Designing a minibinder for a histidinol phosphate phosphatase domain protein

The target is a histidinol phosphate phosphatase domain-containing protein from a Candidatus Dormibacteraeota bacterium, and the sequence used may be a single domain of it. The site combines helices near the end of the chain with loops from both termini.

Target sequence: MPVFDFHTHTTISDGHAAPLEMARRCQQNGYAAYVCSDHVDEATVERRVPEIVAACLLASRELGMASIPAVEVTRVPPERVARVAARARSLGAQLVVVHGETLGDYPQPGLNLAAARCPDVDILGHPGLITDEAAEAARENHIHLEISAAGLHGLTNGHVARVAIRLGVELVLDSDAHRPEALLTAERANQVLRGSGIDLATVLKIAADAPLRVLARRGIELPT

Starting binder, 83 residues: MSVKEIINKFTDEEVDGLVTVLALYIRKDKKLRKQYKKLKKEYEKLKKKGKSEKMRDLLVSMVESGNLEEFVKYLKSLVEQKN

Co-folded model of the target and the binder:
């Protein structure tokens, strides 16, 4: 079973492994692509996105691994999400994750909704106790809600899953790995989705279709 | 356990998901991708008619003709998790 994961971190931000090592470990785990999605905000987007792009070019060249430059827009005020997302894309990011209103992080109210209304956003990361309004906005803007394998963020996976399934919003599973040991396997991906209260029939469709729709929206093709 | 016996352990909704997952296992094989496109078209017709047994027979045929050992291993792991 090929693994999809759009949310990983390296030493470009707060991860513990260099991008090439992280990509190598993704390849070892059966990943379909390496996605480098380090943290950015208004202060760091100008420097970090070119570093992410260069890292993905290196990983593609050295490993033959399909490598996709991305970002996680992190701890940006709701009114600034669109600007940072658009700037990240102009600098070469192909996918945009937003650090959502996760538990224990004291998020600014309205962050999920602002991200869900932003056409440049692909994934609303670990969105905590997301409201119906924000989830409907995500659906309208073709934004996937993230089920997270990360411990603290995963505490609300059941809520995110129930809201998304009830309202017809796309789901995607990501690791939010900061260390190679936290990367997904196919087995772990299935376990996290099932543990979120999603039945096996729906888990199988999320595992195969949802990540391909994230890529297809942006015209990203994986090698055959 | 035969491929047919394994696939018969799944509900109609789970079989529908397995047909979707199958696309990932064959994406790097041009011959199998062509076969899958034909299978998917016939499968959707059977699904609309509620022909549950024929849907499973079609999936069994694709798995056996394609010698999809890694997909069969994955199916076995899912059956074990049901127990």
């Amino acid at each position: 079973m090929p693994v999809f994961d759009f949310h990983t971190h390296t030493t470009i931000s707060d991860g513990h492994a260099a991008p090439l090592e992280m990509a190598r470990r993704c390849q070892q785990n059966g990943y379909a692509a390496y996605v480098c999605s380090d943290h950015v905000d208004e202060a760091t987007v100008e420097r970090r996105v070119p570093e992410i792009v260069a890292a993905c070019l290196l990983a593609s060249r050295e490993l033959g691994m399909a490598s996709i430059p991305a970002v996680e827009v992190t701890r940006v005020p709701p009114e600034r999400v669109a600007r940072v997302a658009a700037r990240a894309r102009s600098l070469g990011a192909q996918l945009v994750v937003v650090h959502g209103e996760t538990l224990g992080d004291y998020p600014q109210p309205g962050l999920n909704l602002a991200a869900a209304r932003c056409p440049d956003v692909d994934i609303l990361g670990h969105p905590g106790l997301i409201t119906d309004e924000a989830a409907e906005a995500a659906r309208e803007n073709h934004i996937h809600l993230e089920i997270s394998a990360a411990g603290l963020h995963g505490l609300t996976n059941g809520h995110v899953a129930r809201v998304a399934i009830r309202l017809g919003v796309e789901l995607v599973l990501d690791s939010d790995a900061h260390r190679p040991e936290a990367l997904l396997t196919a087995e772990r991906a299935n376990q996290v989705l099932r543990g979120s209260g999603i039945d096996l029939a729906t888990v199988l469709k999320i595992a195969a279709d949802a990540p391909l729709r994230v890529l297809a929206r942006r015209g990203i093709e994986l090698p055959t | 356990m035969s491929v047919k016996e394994i696939i018969n352990k799944f509900t109609d909704e789970e079989v529908d998901g397995l047909v979707t997952v199958l696309a990932l296992y064959i994406r790097k094989d041009k011959k199998l991708r062509k076969q899958y496109k034909k299978l998917k078209k016939e499968y959707e017709k059977l699904k609309k008619k509620g022909k549950s047994e024929k849907m499973r027979d079609l999936l069994v045929s694709m798995v056996e003709s394609g010698n999809l050992e890694e997909f069969v291993k994955y199916l076995k792991s899912l059956v074990e998790q049901k127990n």

Initially, the binder's second helix lays Leu18, Val21, Leu24 and Tyr25 across a surface that includes target Met1, Leu204 and Ala208, while its fifth helix contributes Tyr74, Gln81 and Lys82. All structures here are predicted, and every verdict on binding is computed from them rather than measured. Each variant applies its edits to the current lead, the best binder so far.

Q: What does V3L/D57N/Q81D do to the starting design?

A: It is predicted to be harmless but no improvement, so the edits are not kept. Binder positions 3 and 57 make no lasting contact with the target. Binder Gln81 hydrogen-bonds to target Arg194, whereas Asp81 loses that bond and sits near the like charge of target Glu187, apparently at little overall cost.

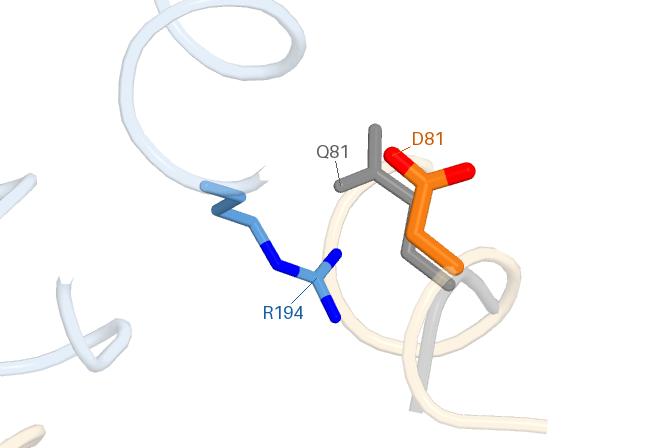
Q81D beside target Arg194, with the old side chain gray, the new one orange and target residues blue. Dashes in these pictures mark polar contacts in a single prediction; the text follows the consensus of the predictions, so the two can differ.

Q: How does L24A/K28F/L78M fare?

A: It scores far below the current lead. Binder Leu24 rests against target Met1, Pro2, Phe4 and Ala208, a patch alanine hardly reaches, and binder Arg27 also loses its hydrogen bond to the backbone of target Pro223. New packing, by Phe28 on target Leu222 and Pro223 and by Met78 on target Asn190 and Leu204, seems unable to compensate.

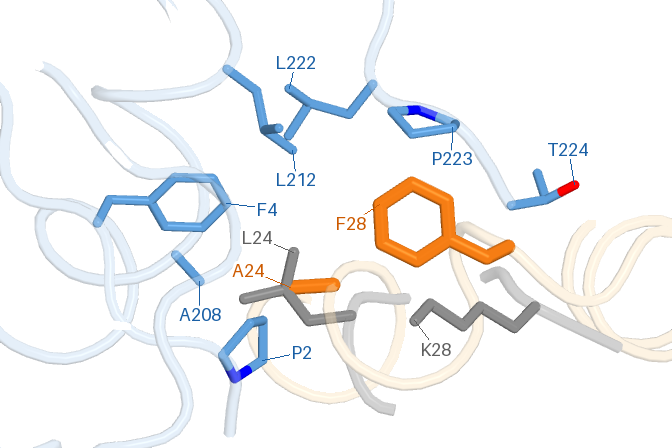
L24A and K28F with target Pro2, Phe4, Ala208, Leu222 and Pro223.

Q: What happens with E13D/E14K/L24K?

A: The variant is far less likely to bind, by the model, which cannot place it reliably. Lys24 would bring a charge into leucine's nonpolar patch, and Lys14 reverses the charge beside target Leu200 and Ala201. Either could be responsible, while position 13 only grazes target Ala201 in the lead.

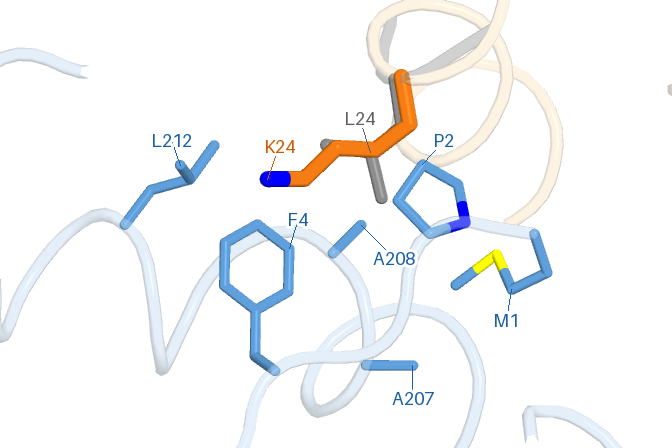
L24K overlaid on the lead's pose, near target Met1, Pro2, Phe4 and Ala208.

Q: And E14D/R27T/L78V?

A: This is a much poorer predicted binder, with no dependable docking. All three side chains shorten. Threonine probably cannot reach the backbone of target Pro223 as binder Arg27 does, and Asp14 offers less surface to target Leu200 and Ala201.

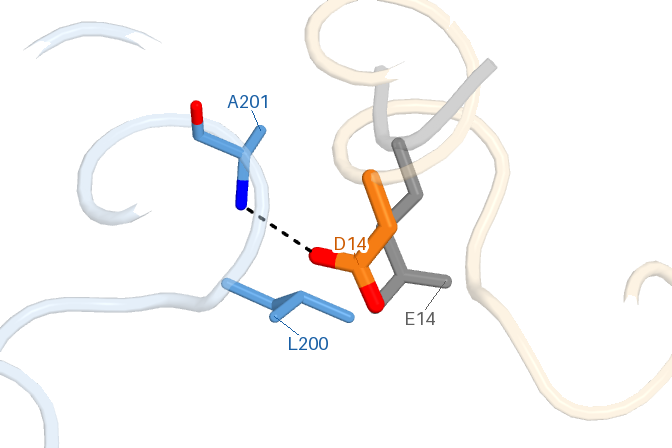
E14D with target Leu200 and Ala201.

Q: What is the effect of E14M/Y25A/L78I?

A: The edits are predicted to destabilize the complex severely, leaving its geometry uncertain. Ala25 lacks the ring that lies against target Met1 and the hydroxyl that bonds to its backbone. That loss is a plausible cause, though it cannot be separated from the other edits.

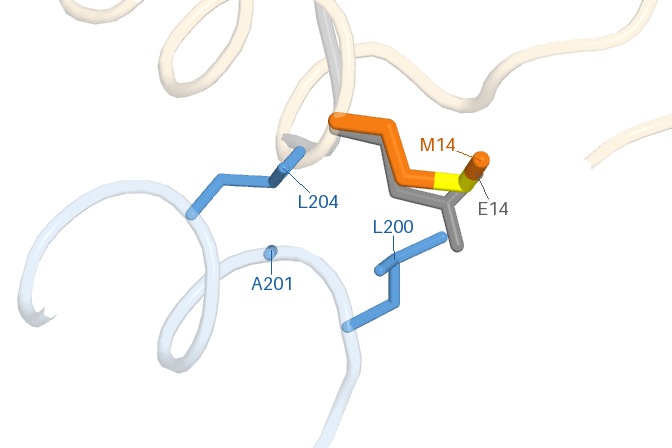
E14M superimposed on the lead's pose, with target Leu200, Ala201 and Leu204.

Q: How does E14D/V21E/L78Q compare with the current lead?

A: It scores far below, and no trustworthy arrangement emerges. Binder Val21 nestles against target Met1 and Leu204, where glutamate would probably shed water without finding a charged partner. Gln78 adds further polarity where leucine brushes target Leu200 and Leu204.

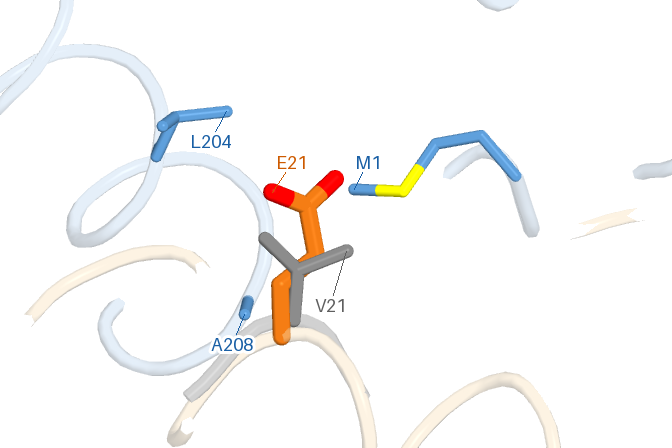
V21E placed on the lead's pose, among target Met1, Leu204 and Ala208.

Q: What follows from F10Y/L18R/L78W?

A: The combination is predicted to be very harmful, and the binder's placement becomes unclear. In the lead, Phe10 meets target Leu200 and Leu18 meets target Leu204. Arginine would put a charge on this greasy surface, and the bulky Trp78 may crowd it.

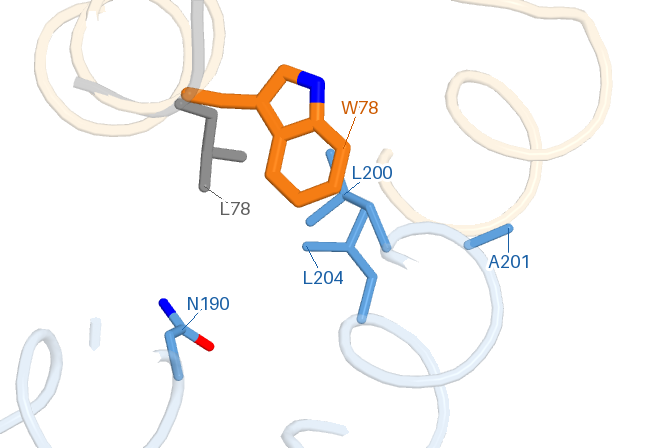
L78W overlaid on the lead's pose, with target Asn190, Leu200 and Leu204.

Q: Where does E14D/L78Y/Q81M land?

A: It scores far below the lead, without a reliable model of its contacts. Methionine cannot reproduce the glutamine side chain's hydrogen bonding to target Arg194, but the first variant loses that bond harmlessly. Suspicion therefore falls more on the shorter Asp14 or the larger Tyr78.

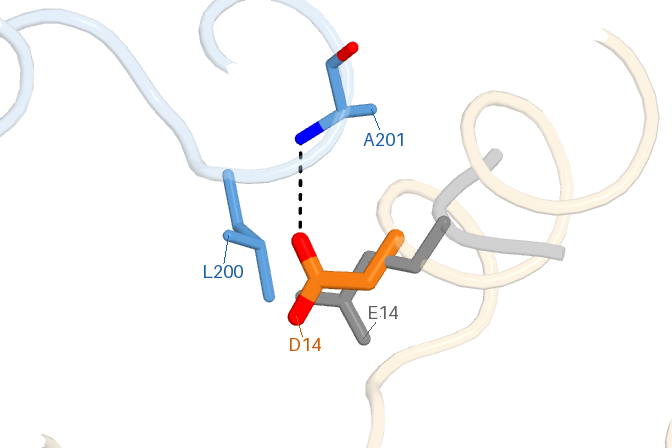
E14D next to target Leu200 and Ala201.

Q: What does the model make of L18K/L24Q/Y25P?

A: It finds the variant much less likely to bind and settles on no convincing pose. Two binder leucines that cover nonpolar target surface become charged or polar. Proline removes the ring lying on target Met1 and may also distort the binder's second helix.

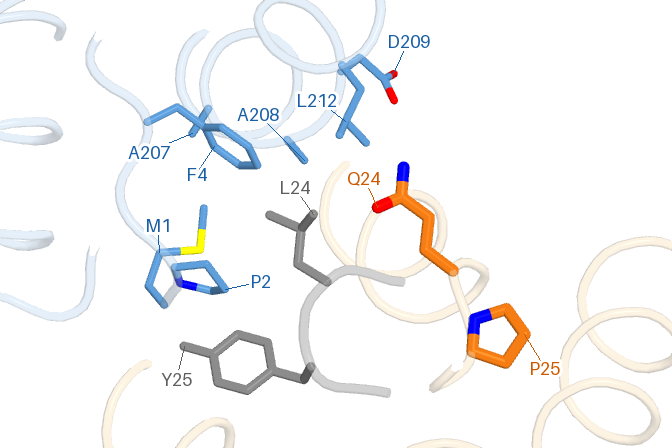
L24Q and Y25P laid onto the lead's pose, near target Met1, Pro2, Phe4 and Ala208.

Q: How about T20N/G66A/Q81D?

A: This is a better predicted binder and becomes the current lead, carrying all three edits forward. Binder Thr20 leans on target Asp209, whereas Asn20 only skims it and target Ala208. Position 66 has no steady contact, and Asp81 bonds to target Arg194 through backbone while sitting near target Glu187. These contacts do not explain the gain.

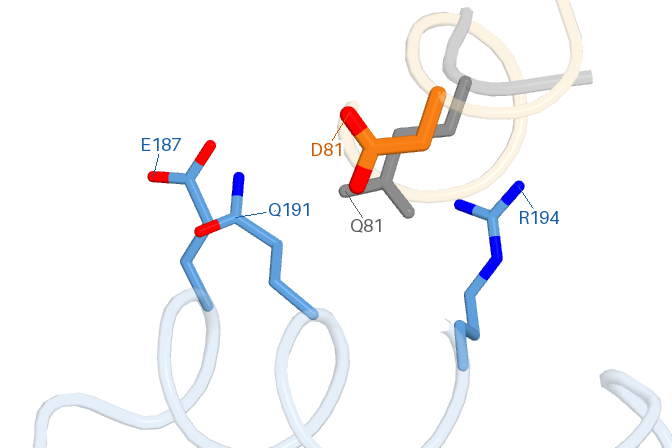
Q81D with target Glu187, Gln191 and Arg194.

Q: What does E14W/V21E/D81L do to this lead?

A: It is predicted to destabilize the complex greatly, and the docking is unresolved. Leu81 removes a like charge near target Glu187, but Glu21 again points a charge toward target Leu204, and Trp14 may be too large beside target Leu200 and Ala201.

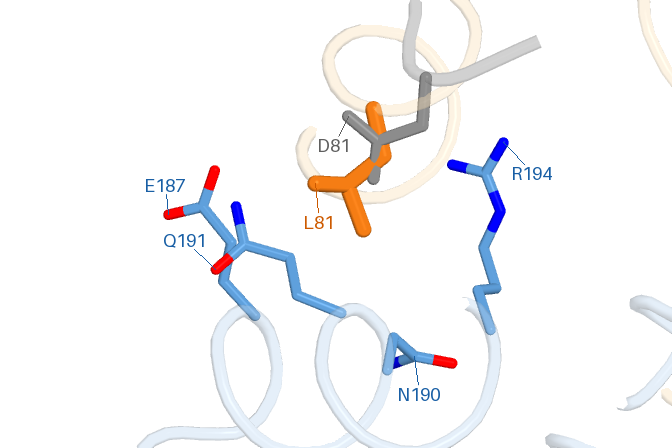
D81L among target Glu187, Asn190, Gln191 and Arg194.

Q: How does E13I/R27Q/D81S turn out?

A: It scores far below the lead. Ile13 gains packing on target Ala201 and Ser81 adds a hydrogen bond to target Arg194. However, Gln27 loses arginine's hold on the backbone of target Pro223, and the salt bridge from binder Asp16 to target Lys205 disappears. Those losses may outweigh the gains.

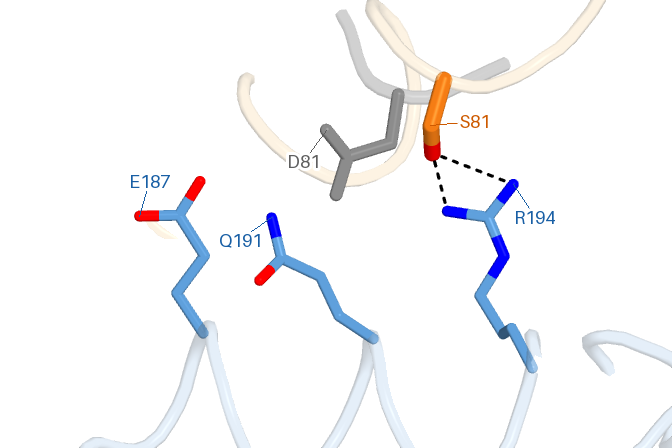
D81S with target Glu187, Gln191 and Arg194.

Q: What comes of E13V/G17A/R27A?

A: A far poorer predicted binder results. Val13 fits more closely against target Ala201, as does Ala17 against target Leu204 and Lys205, yet the same hydrogen bond and salt bridge vanish. The repetition suggests that binder Arg27 matters more than this extra packing.

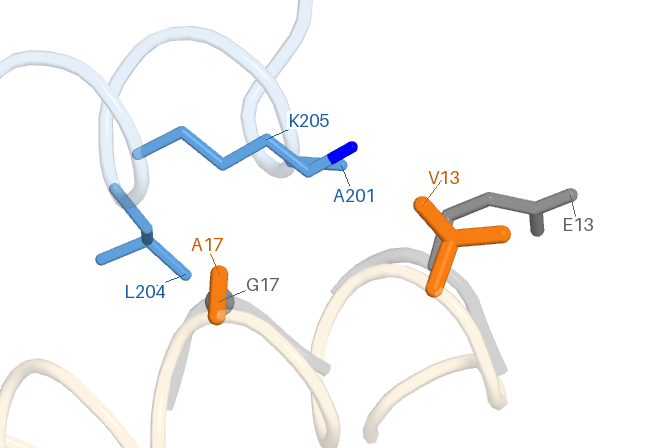
G17A and E13V with target Ala201, Leu204 and Lys205.

Q: What is the outcome of L46A/K54A/Y74E?

A: The set is predicted to be strongly harmful. Binder Tyr74 contacts target Met1 and Leu204 and hydrogen-bonds to target Asn190, while Glu74 keeps only the Met1 contact. The salt bridge to target Lys205 also goes. Position 74 is the likeliest cause, although the other edits, away from the interface, could affect the binder's fold.

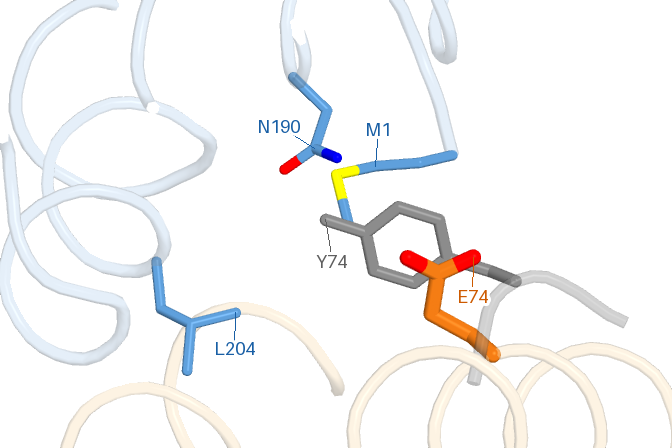
Y74E with target Met1, Asn190 and Leu204.

Q: Where does N20S/Y25F/D81Q stand?

A: It scores above the current lead and replaces it, with all three edits kept. Ser20 lightly touches target Ala208. Phe25 stays against target Met1 without tyrosine's hydrogen bond, suggesting that the ring suffices. Gln81 retains the backbone bond with target Arg194 and removes the like charge near target Glu187, which may help, though no edit is isolated.

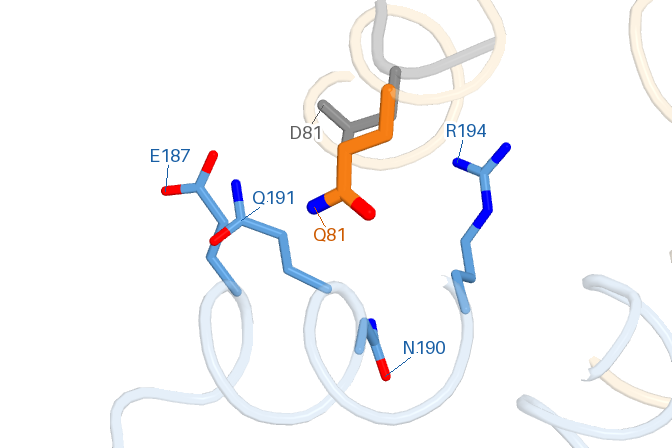
D81Q beside target Glu187, Asn190, Gln191 and Arg194.

Q: What does S65D/Y74E/Q81D bring?

A: The variant is less likely to bind, by the model. Glu74 again gives up target Leu204 and Asn190, probably the main cost, and Asp81 only brushes target Asn190 and Arg194. Position 65 remains off the interface, and a new hydrogen bond from binder Ser20 to target Asp209 does not make up the difference.

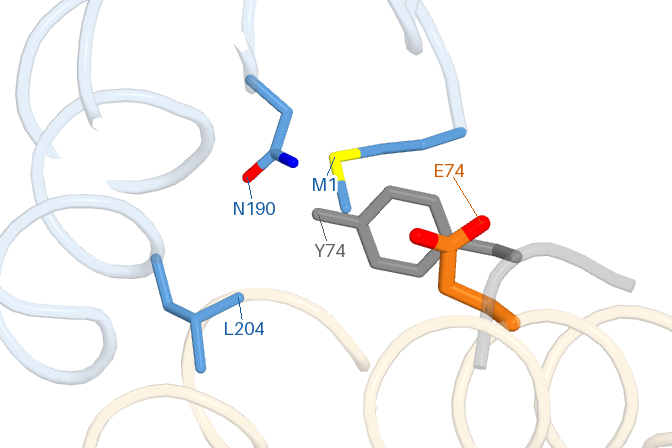
Y74E near target Met1, Asn190 and Leu204.

Q: How does V21A/R27K/K28P perform?

A: It is a much poorer predicted binder. Ala21 loses valine's packing on target Met1 and Leu204 and scarcely reaches Ala208, while Pro28 loosens the contact with target Thr224. Lys27 keeps the positive charge but lets go of target Leu222 and Pro223, hinting that arginine's reach and hydrogen-bonding geometry count for more than charge alone.

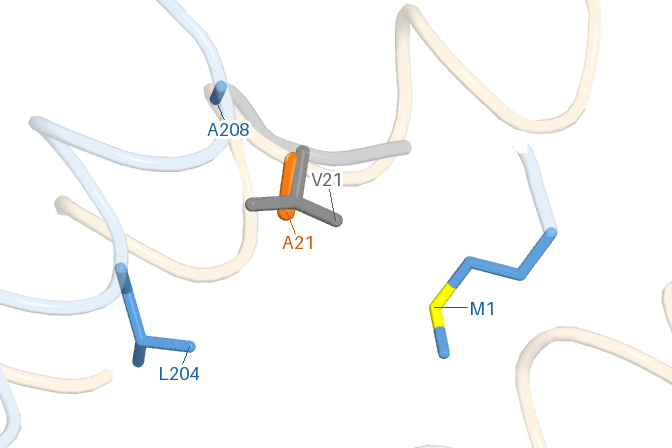
V21A with target Met1, Leu204 and Ala208.

The best design overall is the lead produced by N20S/Y25F/D81Q. It differs from the start by T20S/Y25F/G66A, scores far above it and has a confidently predicted interface.

Final binder: MSVKEIINKFTDEEVDGLVSVLALFIRKDKKLRKQYKKLKKEYEKLKKKGKSEKMRDLLVSMVESANLEEFVKYLKSLVEQKN

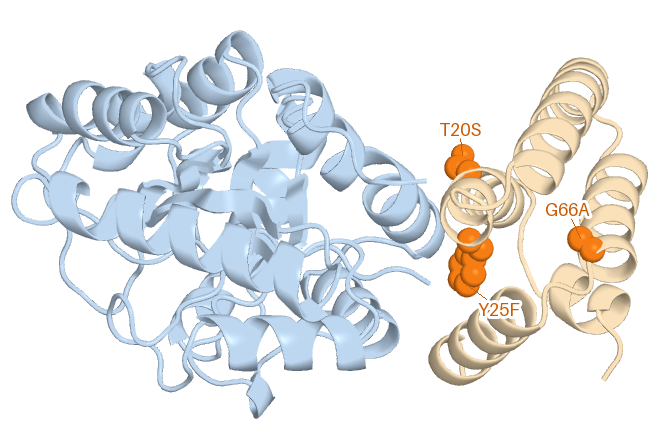
The final complex, with the target pale blue, the binder pale orange and side chains that differ from the start as orange spheres.

For this target, the predictions favor a nonpolar face on the binder's second helix: Leu18 and Val21 against target Leu204, Leu24 in the patch formed by target Met1, Pro2, Phe4, Ala208 and Leu212, and an aromatic ring at 25 on target Met1. Around that core, they favor binder Tyr74, which combines packing with a hydrogen bond to target Asn190, and binder Arg27, which reaches the backbone of target Pro223. Binder Phe10, Glu14 and Lys82 cover target Leu200. Small polar side chains suit binder position 20, and both glutamine and aspartate appear at 81 in improved leads.

The predictions argue against charging or shrinking the nonpolar core, placing glutamate at binder position 74, or trading Arg27 for packing elsewhere. Every variant that replaces binder Glu14 or Leu78 also scores far below its lead. Because edits always come in groups, each of these preferences is an inference from patterns across variants.